# Mutational analysis of a minibinder against biotin carboxyl carrier protein

The target is the biotin carboxyl carrier protein of acetyl-CoA carboxylase from Alphaproteobacteria.

Target sequence: MSNPIDTKVISKLAEILDKTNLTELEYEDESCRISLSRNCGASVVPSFVQASAPVVQPAVVETKEEQDKDDNQMQNYENDPNAVKSPMVGVVYLSSDPTADTYVHVGDMVEAGTTVCLIEAMKTFNPVKAHKGGRVTKVLVEAGDPVEYGAPLIVIE

Starting binder sequence: SQESRNRSDFNFVLSTIYQAMGNLLYMMLQNKRKARAGSKGDRKYYKRENRKLLRKWQRLRMVAALLEMTFERLGKVDVEEFLDYILAALAN

Folding the sequences together gives this model.
């Protein structure tokens, strides 16, 4: 046996799995297959099957104190044809680097095709372009925010 | 062959980085959902937590860039060394 399994590598993988809160890490190619799992069947996960998925009830909570301003406005923009929407899941950036000025500011006039922000996916940075010309009236996200597909980013009127 | 083994090492480390980054993004999205559903104090808390996760995301991106450059220049990578870089990127 001239190439035993390296326990240092296995130990480091286990630590990575713990630090990233992964339940499983798998890798396979022609040369090797590695599979690590920390879910060993004990209820080590105090995971509440918080059924956030089966939410059917529209809890209309229109009290003014908790819902000061931001969440209702963000949801309203999801169906707004004036809102530029994220084409993918990722992390948003409003400039080309942290020291650069942002691509756009509120009040700027833009044309269709103007780059307004970037979305970082794991492998690429993807420019997001204005879908129409007009004035930037709102910027709905901050640099470093995670965004989902279809998330409203910037309003052009 | 040695060339095939070197590529397997590179692919293994790169896959590890991307799986870690994917879960960090998932955690950030879950935090954003919790912040939207919660009180003003919850929003501040989860925004701060997401800044910590974003720093780890950015560090892992740098580790991936270093991995690519190392393999391009040398044709091989040291797996244990790069796992240490990943662990350092995930440190608080």
């Amino acid at each position: 046996m001239s190439n035993p399994i390296d326990t240092k590598v296995i130990s480091k993988l286990a630590e990575i799995l713990d630090k990233t809160n992964l339940t499983e890490l798998e890798y396979e190619d022609e040369s090797c297959r590695i599979s690590l799992s920390r879910n060993c069947g004990a209820s080590v996960v105090p995971s509440f099957v918080q059924a956030s998925a089966p939410v059917v009830q529209p809890a209309v909570v229109e009290t003014k104190e908790e819902q000061d301003k931001d969440d209702n406005q963000m949801q309203n923009y999801e169906n707004d044809p004036n809102a530029v929407k994220s084409p993918m899941v990722g992390v948003v950036y409003l400039s080309s680097d942290p020291t650069a000025d942002t691509y756009v500011h509120v009040g700027d006039m833009v044309e269709a095709g103007t780059t307004v922000c970037l979305i970082e996916a794991m492998k690429t940075f993807n420019p997001v372009k204005a879908h129409k010309g007009g004035r930037v009236t709102k910027v709905l996200v901050e640099a470093g925010d995670p965004v989902e597909y279809g998330a409203p980013l910037i309003v052009i009127e | 062959s040695q060339e095939s083994r070197n590529r397997s090492d590179f692919n293994f480390v790169l896959s590890t980085i991307y799986q870690a980054m994917g879960n960090l993004l998932y955690m950030m999205l879950q935090n954003k959902r919790k912040a939207r559903a919660g009180s003003k104090g919850d929003r501040k808390y989860y925004k701060r937590e997401n800044r910590k996760l974003l720093r780890k995301w950015q560090r892992l991106r740098m580790v991936a860039a270093l991995l690519e450059m190392t393999f391009e220049r040398l044709g091989k990578v040291d797996v244990e060394e790069f796992l240490d870089y990943i662990l350092a990127a995930l440190a608080n």

All structures and effects on binding described here are computed rather than measured.

## 1. R33N/K40L

Binder R33, in helix 1, grazes target E148, while K40 in helix 2 has no steady partner. Per the model, R33N/K40L probably leaves recognition of the target intact. The pose shifts and neither new residue holds a contact, suggesting that both positions are peripheral. The starting sequence remains the working design.

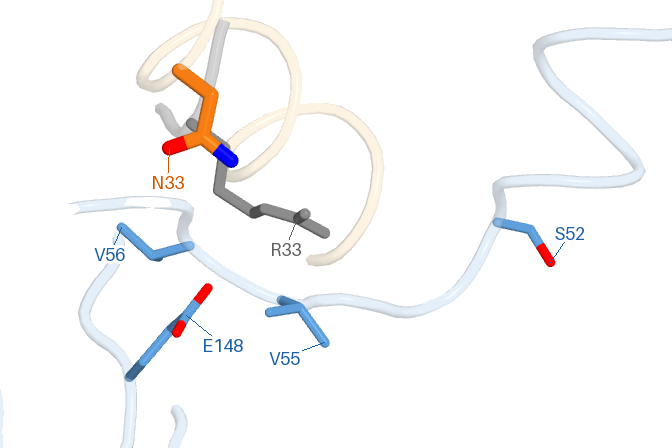
R33N with target S52, V55, V56 and E148; the old side chain is gray, the new one orange and target residues blue. The close-ups each come from a single predicted structure, whose polar contacts are dashed; the text goes by what most predictions agree on, which may be fewer bonds.

## 2. N23Q

Binder N23, in helix 1, hydrogen-bonds to the backbone of target T20 and rests against L22. N23Q is expected to leave binding as is, and is not kept. Glutamine packs against both residues, perhaps offsetting the lost hydrogen bond.

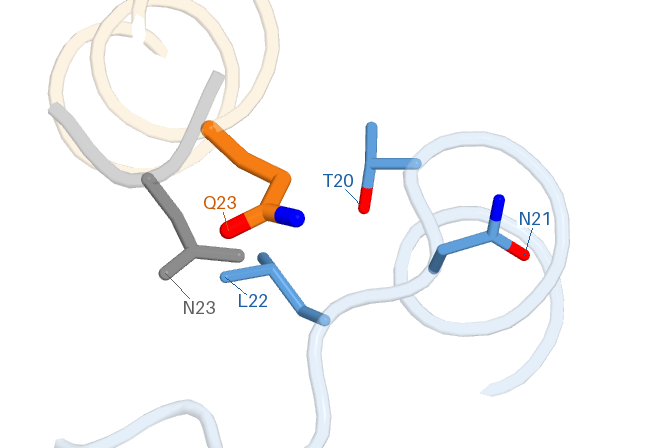
N23Q with target T20, N21 and L22.

## 3. E80A

Binder E80, in helix 3, lies against target K8 and K12. The complex bearing E80A is likely no different from that of the working design, which stands. Alanine only brushes K12, so the glutamate's packing appears dispensable.

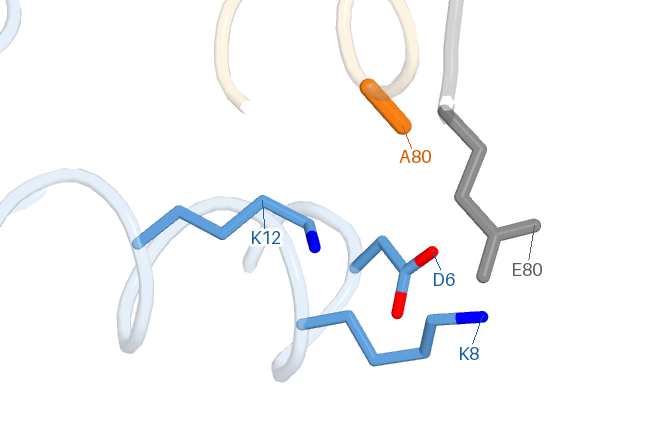
E80A with target D6, K8 and K12.

## 4. F12L/L83E

Binder F12 (helix 1) contacts target L13, Y27 and I34, and L83 (helix 3) contacts target V9, K12, L13 and I16. Per the model, F12L/L83E probably preserves recognition, and it is not adopted. The binder takes a different pose in which neither new residue has steady contacts, so this says little about tolerance for charge at the original site.

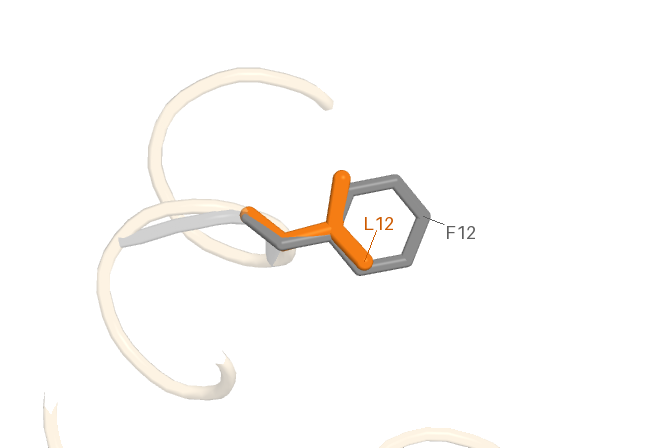
F12L, with the old binder laid onto the new pose and no target residue close enough to draw.

## 5. L83F

Binder L83 sits on the largely nonpolar patch of target V9, K12, L13 and I16. L83F is expected to leave binding unchanged, so leucine stays. Phenylalanine meets the same residues, suggesting that the patch accepts extra bulk without rewarding it.

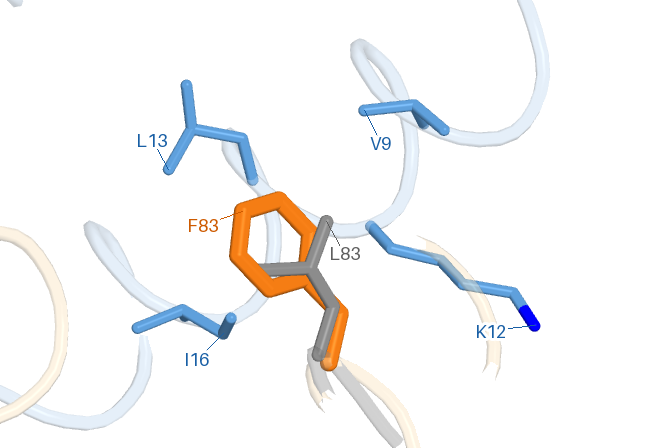
L83F with target V9, K12, L13 and I16.

## 6. S8A

Binder S8, in helix 1, makes a backbone hydrogen bond to target Y27 and also bonds to D29. The S8A complex is likely no different from that of the working design, which is retained. Alanine scarcely reaches either residue, implying that these bonds contribute little.

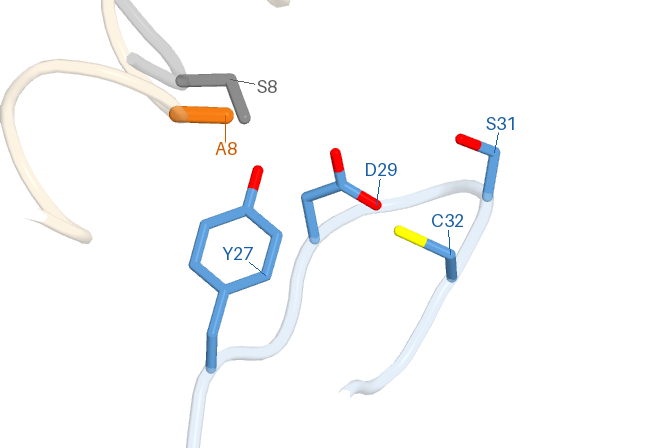
S8A with target Y27, D29, S31 and C32.

## 7. L25R/D84N

Binder L25 (helix 1) covers target V89, G90 and P146, while D84 (helix 3) forms a salt bridge with target K12. Per the model, L25R/D84N probably impairs recognition severely, and it is discarded. No reliable pose emerges, so contacts cannot explain the result. Charge on a nonpolar surface and loss of the salt bridge are both plausible causes.

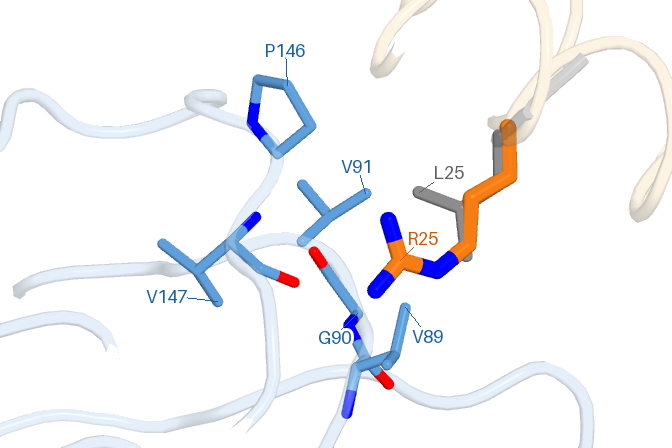
L25R, laid onto the earlier design's pose, with target V89, G90, V91, P146 and V147.

## 8. T16I/R36K

In binder helix 1, T16 touches target I16 and R36 touches target D71. T16I/R36K is expected to leave binding as is, and is not kept. Isoleucine additionally reaches target L13 and L25, while lysine forms a salt bridge with D71 and meets target M74. Binder D84 stops packing against target K12, possibly cancelling these gains.

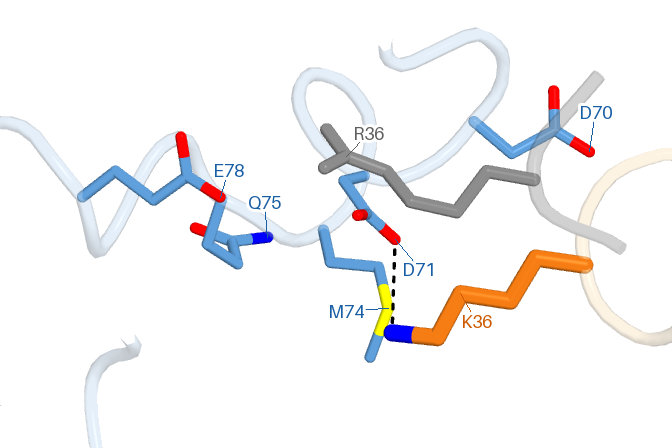
R36K with target D70, D71, M74, Q75 and E78.

## 9. F12L/W57F

Binder F12 contacts target L13, Y27 and I34. W57, in binder helix 2, lies across target V91, E120, A121 and M122 and hydrogen-bonds to E120. The modelled F12L/W57F complex is likely tighter, and this variant becomes the working design.

Leucine retains Y27 and I34, and phenylalanine retains V91 and E120. Elsewhere, binder S8 and Q58 gain hydrogen bonds to target S31 and Y93, respectively, and binder T16 reaches target L13. Smaller side chains may let neighbours settle closer, although neither mutation can be credited alone.

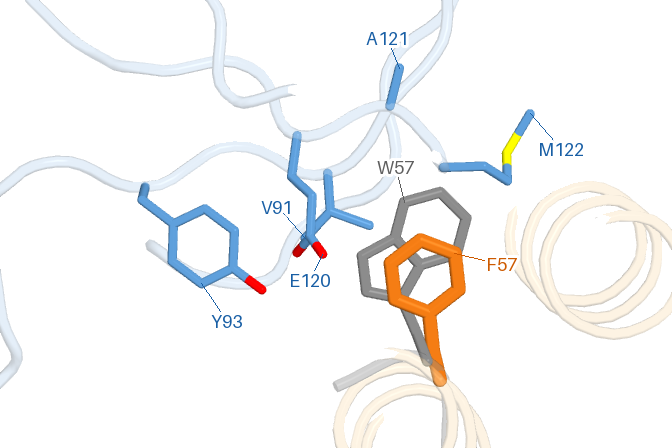
W57F with target V91, Y93, E120, A121 and M122.

## 10. S15A/L54W

Binder S15 (helix 1) rests on target Y27, and L54 (helix 2) on target V91 and G144. Per the model, S15A/L54W probably impairs recognition greatly, and it is dropped. Alanine keeps its contact, while tryptophan spreads onto target A143 and Y93, hydrogen-bonding to the latter. Binder Q58 loses its own bond to Y93, though binder E68 gains a salt bridge with target K123. Crowding by tryptophan is plausible, but S15A may also contribute.

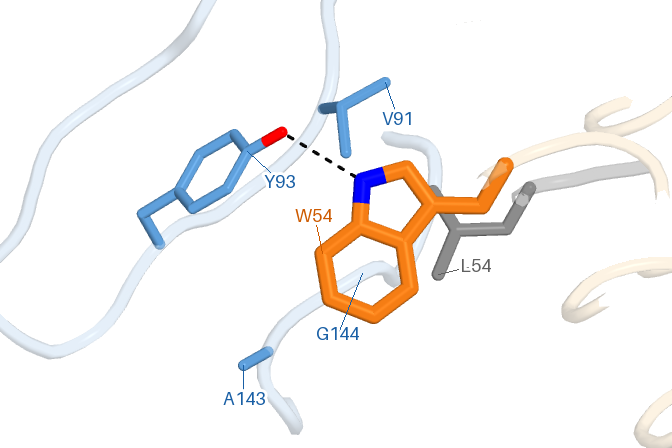
L54W with target V91, Y93, A143 and G144.

## 11. T16I/R33K

Binder T16 now contacts target L13 and I16, and R33 forms a salt bridge with target E148. T16I/R33K is expected to leave binding unchanged, and is not adopted. Lysine preserves the bridge and isoleucine adds target L25, while binder S8 loses its bond to target S31. Extra packing here again seems to bring little.

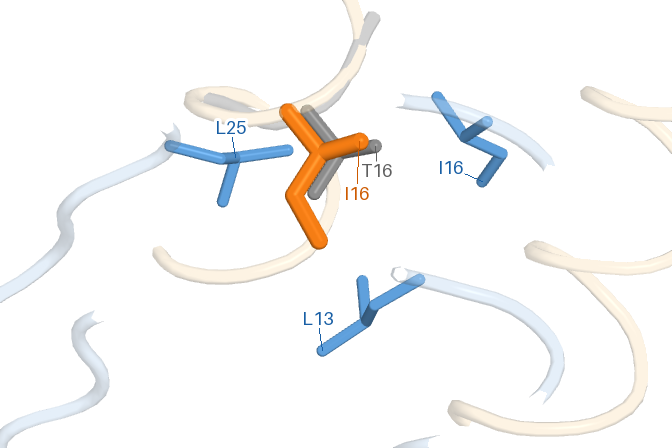
T16I with target L13, I16 and L25.

## 12. F57L/L87K

Binder F57 contacts target V91 and E120, and L87 (helix 3) lies along target K12, E15, I16 and K19. The F57L/L87K complex is predicted to be much looser than that of the working design, which stands.

Leucine only skims V91, while lysine gives up K19 and forms a salt bridge with E15. Binder Q58 loses its bond to target Y93, and binder E80 rearranges its contacts. Reduced nonpolar packing at either mutated site could outweigh the new charge pair.

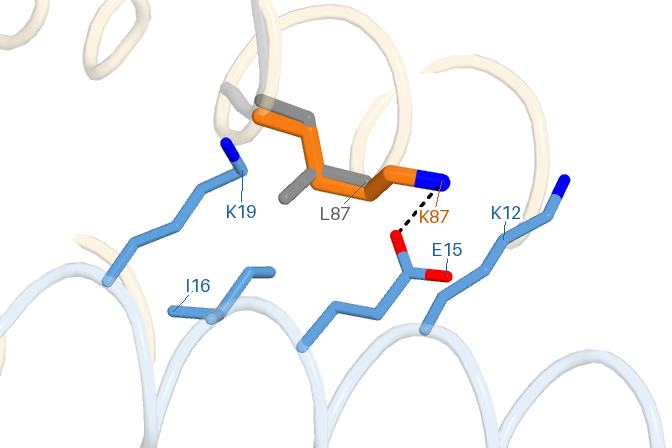
L87K with target K12, E15, I16 and K19.

## 13. Y18R/E80S

Binder Y18 (helix 1) leans on target M122 and K123, while E80 touches target K8 and K12 near the like-charged D6. Per the model, Y18R/E80S probably leaves recognition intact, and it is not kept. Arginine retains both contacts but brings positive charge near K123, and serine hydrogen-bonds to K12. One repulsion may simply replace another.

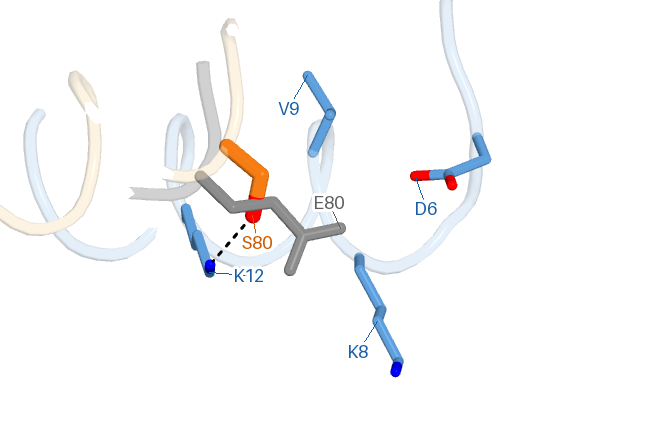
E80S with target D6, K8, V9 and K12.

## 14. L25H/E80A

Binder L25 covers target V89, G90 and P146, and E80 touches target K8 and K12. L25H/E80A is expected to weaken binding, and is discarded.

Histidine keeps leucine's partners and hydrogen-bonds to the target backbone at G90 and V147, while alanine grazes K12. Binder K32 trades its bond to P146 for a salt bridge with target D145, and binder S8 and R61 lose bonds to target S31 and Y93. Because E80A alone is neutral in variant 3, the polar histidine is the likelier cause.

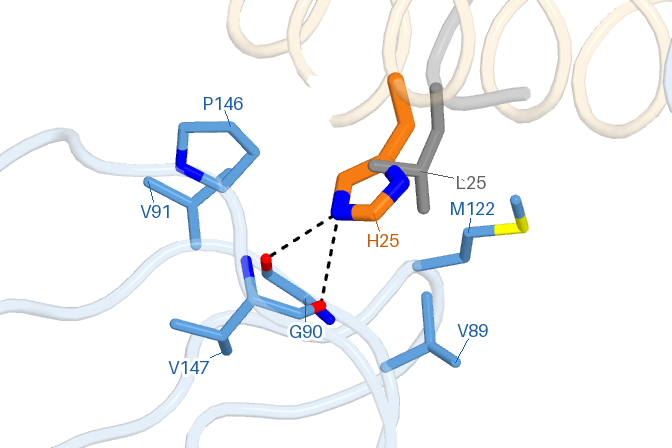
L25H with target V89, G90, V91, M122, P146 and V147.

## 15. M21K

Binder M21, in helix 1, rests against target M122. The modelled M21K complex is likely tighter, and the mutation joins the working design. Lysine retains that packing, hydrogen-bonds to the M122 backbone and forms a salt bridge with target E120, although binder R61 loses its bond to target Y93. Its aliphatic stem apparently substitutes for methionine while its amine engages nearby oxygens.

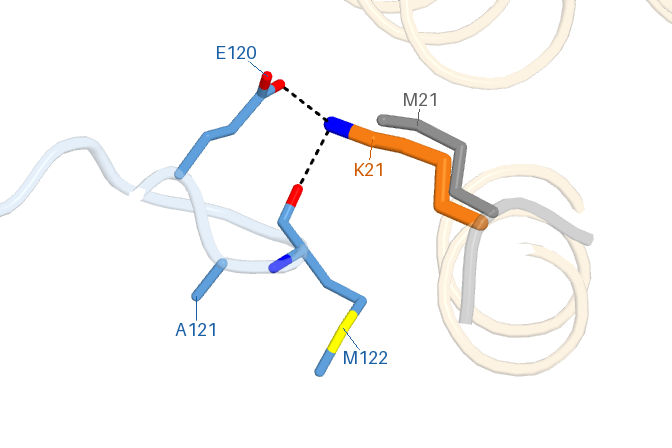
M21K with target E120, A121 and M122.

## 16. N23Q/L90I

Binder N23 now bonds to the target backbone at T20 and N21 and touches L22. Binder L90 (helix 3) contacts target I16, K19 and T20. Per the model, N23Q/L90I probably enhances recognition, and both mutations are carried forward.

Glutamine keeps the N21 bond and packs against N21 and L22, while isoleucine retains leucine's partners. Binder R43 gains a salt bridge with target D70, and binder S8 loses its backbone bond to target Y27. N23Q alone is neutral in variant 2, so the gain may reflect L90I, the combination or the altered background.

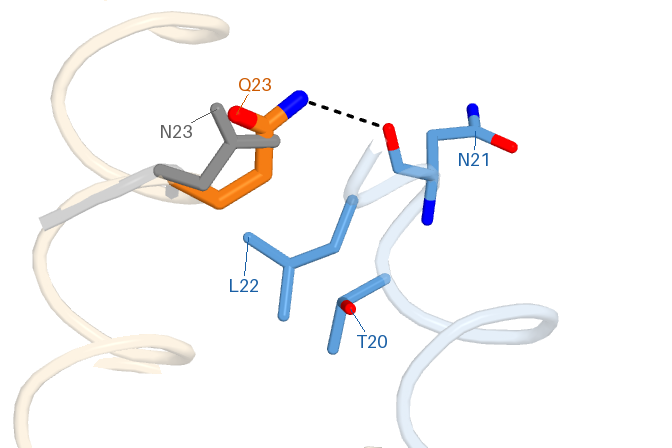
N23Q with target T20, N21 and L22.

## 17. L25I/D84K

Binder L25 still covers target V89, G90 and P146, and D84 pairs with target K12. L25I/D84K is expected to weaken binding, and is not kept. The pose shifts, isoleucine retains only G90, and lysine finds no steady partner. Binder Q19, Q23 and R43 also lose contacts. Poor fit of the β-branched side chain, repulsion from K12, or both could be responsible.

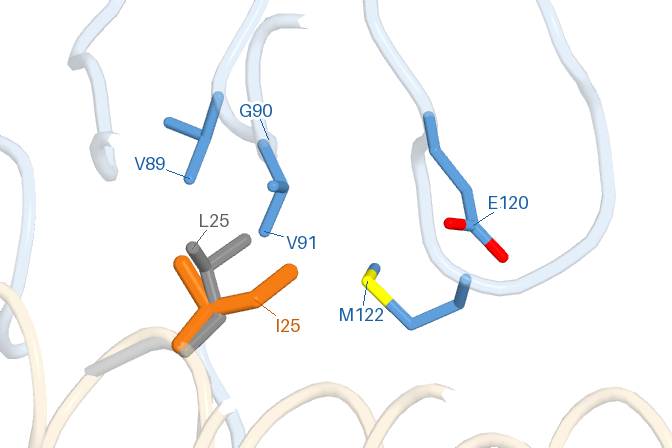
L25I, with the old binder laid onto the new pose, beside target V89, G90, V91, E120 and M122.

## The final design and the target's preferences

The best design carries F12L/M21K/N23Q/W57F/L90I and is predicted to bind far better than the starting binder, with a confidently modelled interface.

Final sequence: SQESRNRSDFNLVLSTIYQAKGQLLYMMLQNKRKARAGSKGDRKYYKRENRKLLRKFQRLRMVAALLEMTFERLGKVDVEEFLDYILAAIAN

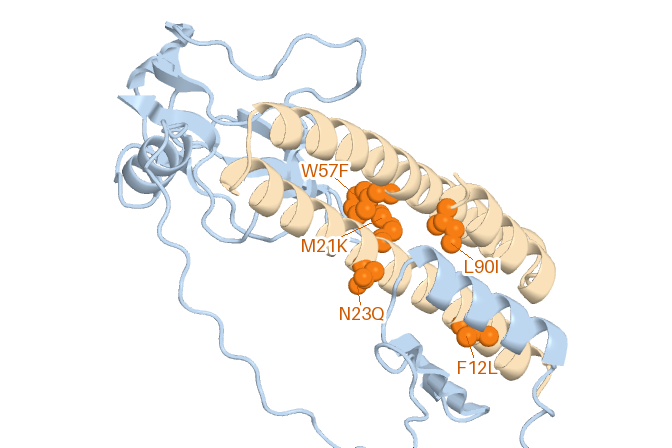
The final complex, with the target pale blue, the binder pale orange and side chains that differ from the start as orange spheres.

In binder helix 1, the predictions favor lysine at position 21, beside target E120 and M122, and leucine at 25, over target V89, G90 and P146. Leucine at 12, against target Y27 and I34, and glutamine at 23, against target N21 and L22, are each favored as part of a double mutation. In helix 2, the preferred arrangement places L54 and F57 on target V91, with binder Q58 bonded to target Y93. In helix 3, nonpolar residues at 83, 87 and 90 surround target I16, and binder D84 complements target K12.

Binder positions 8, 16, 18, 33 and 80 appear tolerant. With the caution that the evidence comes from paired mutations, the predictions argue against polar or β-branched residues at 25, tryptophan at 54, leucine at 57, lysine at 87 and removal of the acid at 84, even where such changes add a hydrogen bond or salt bridge.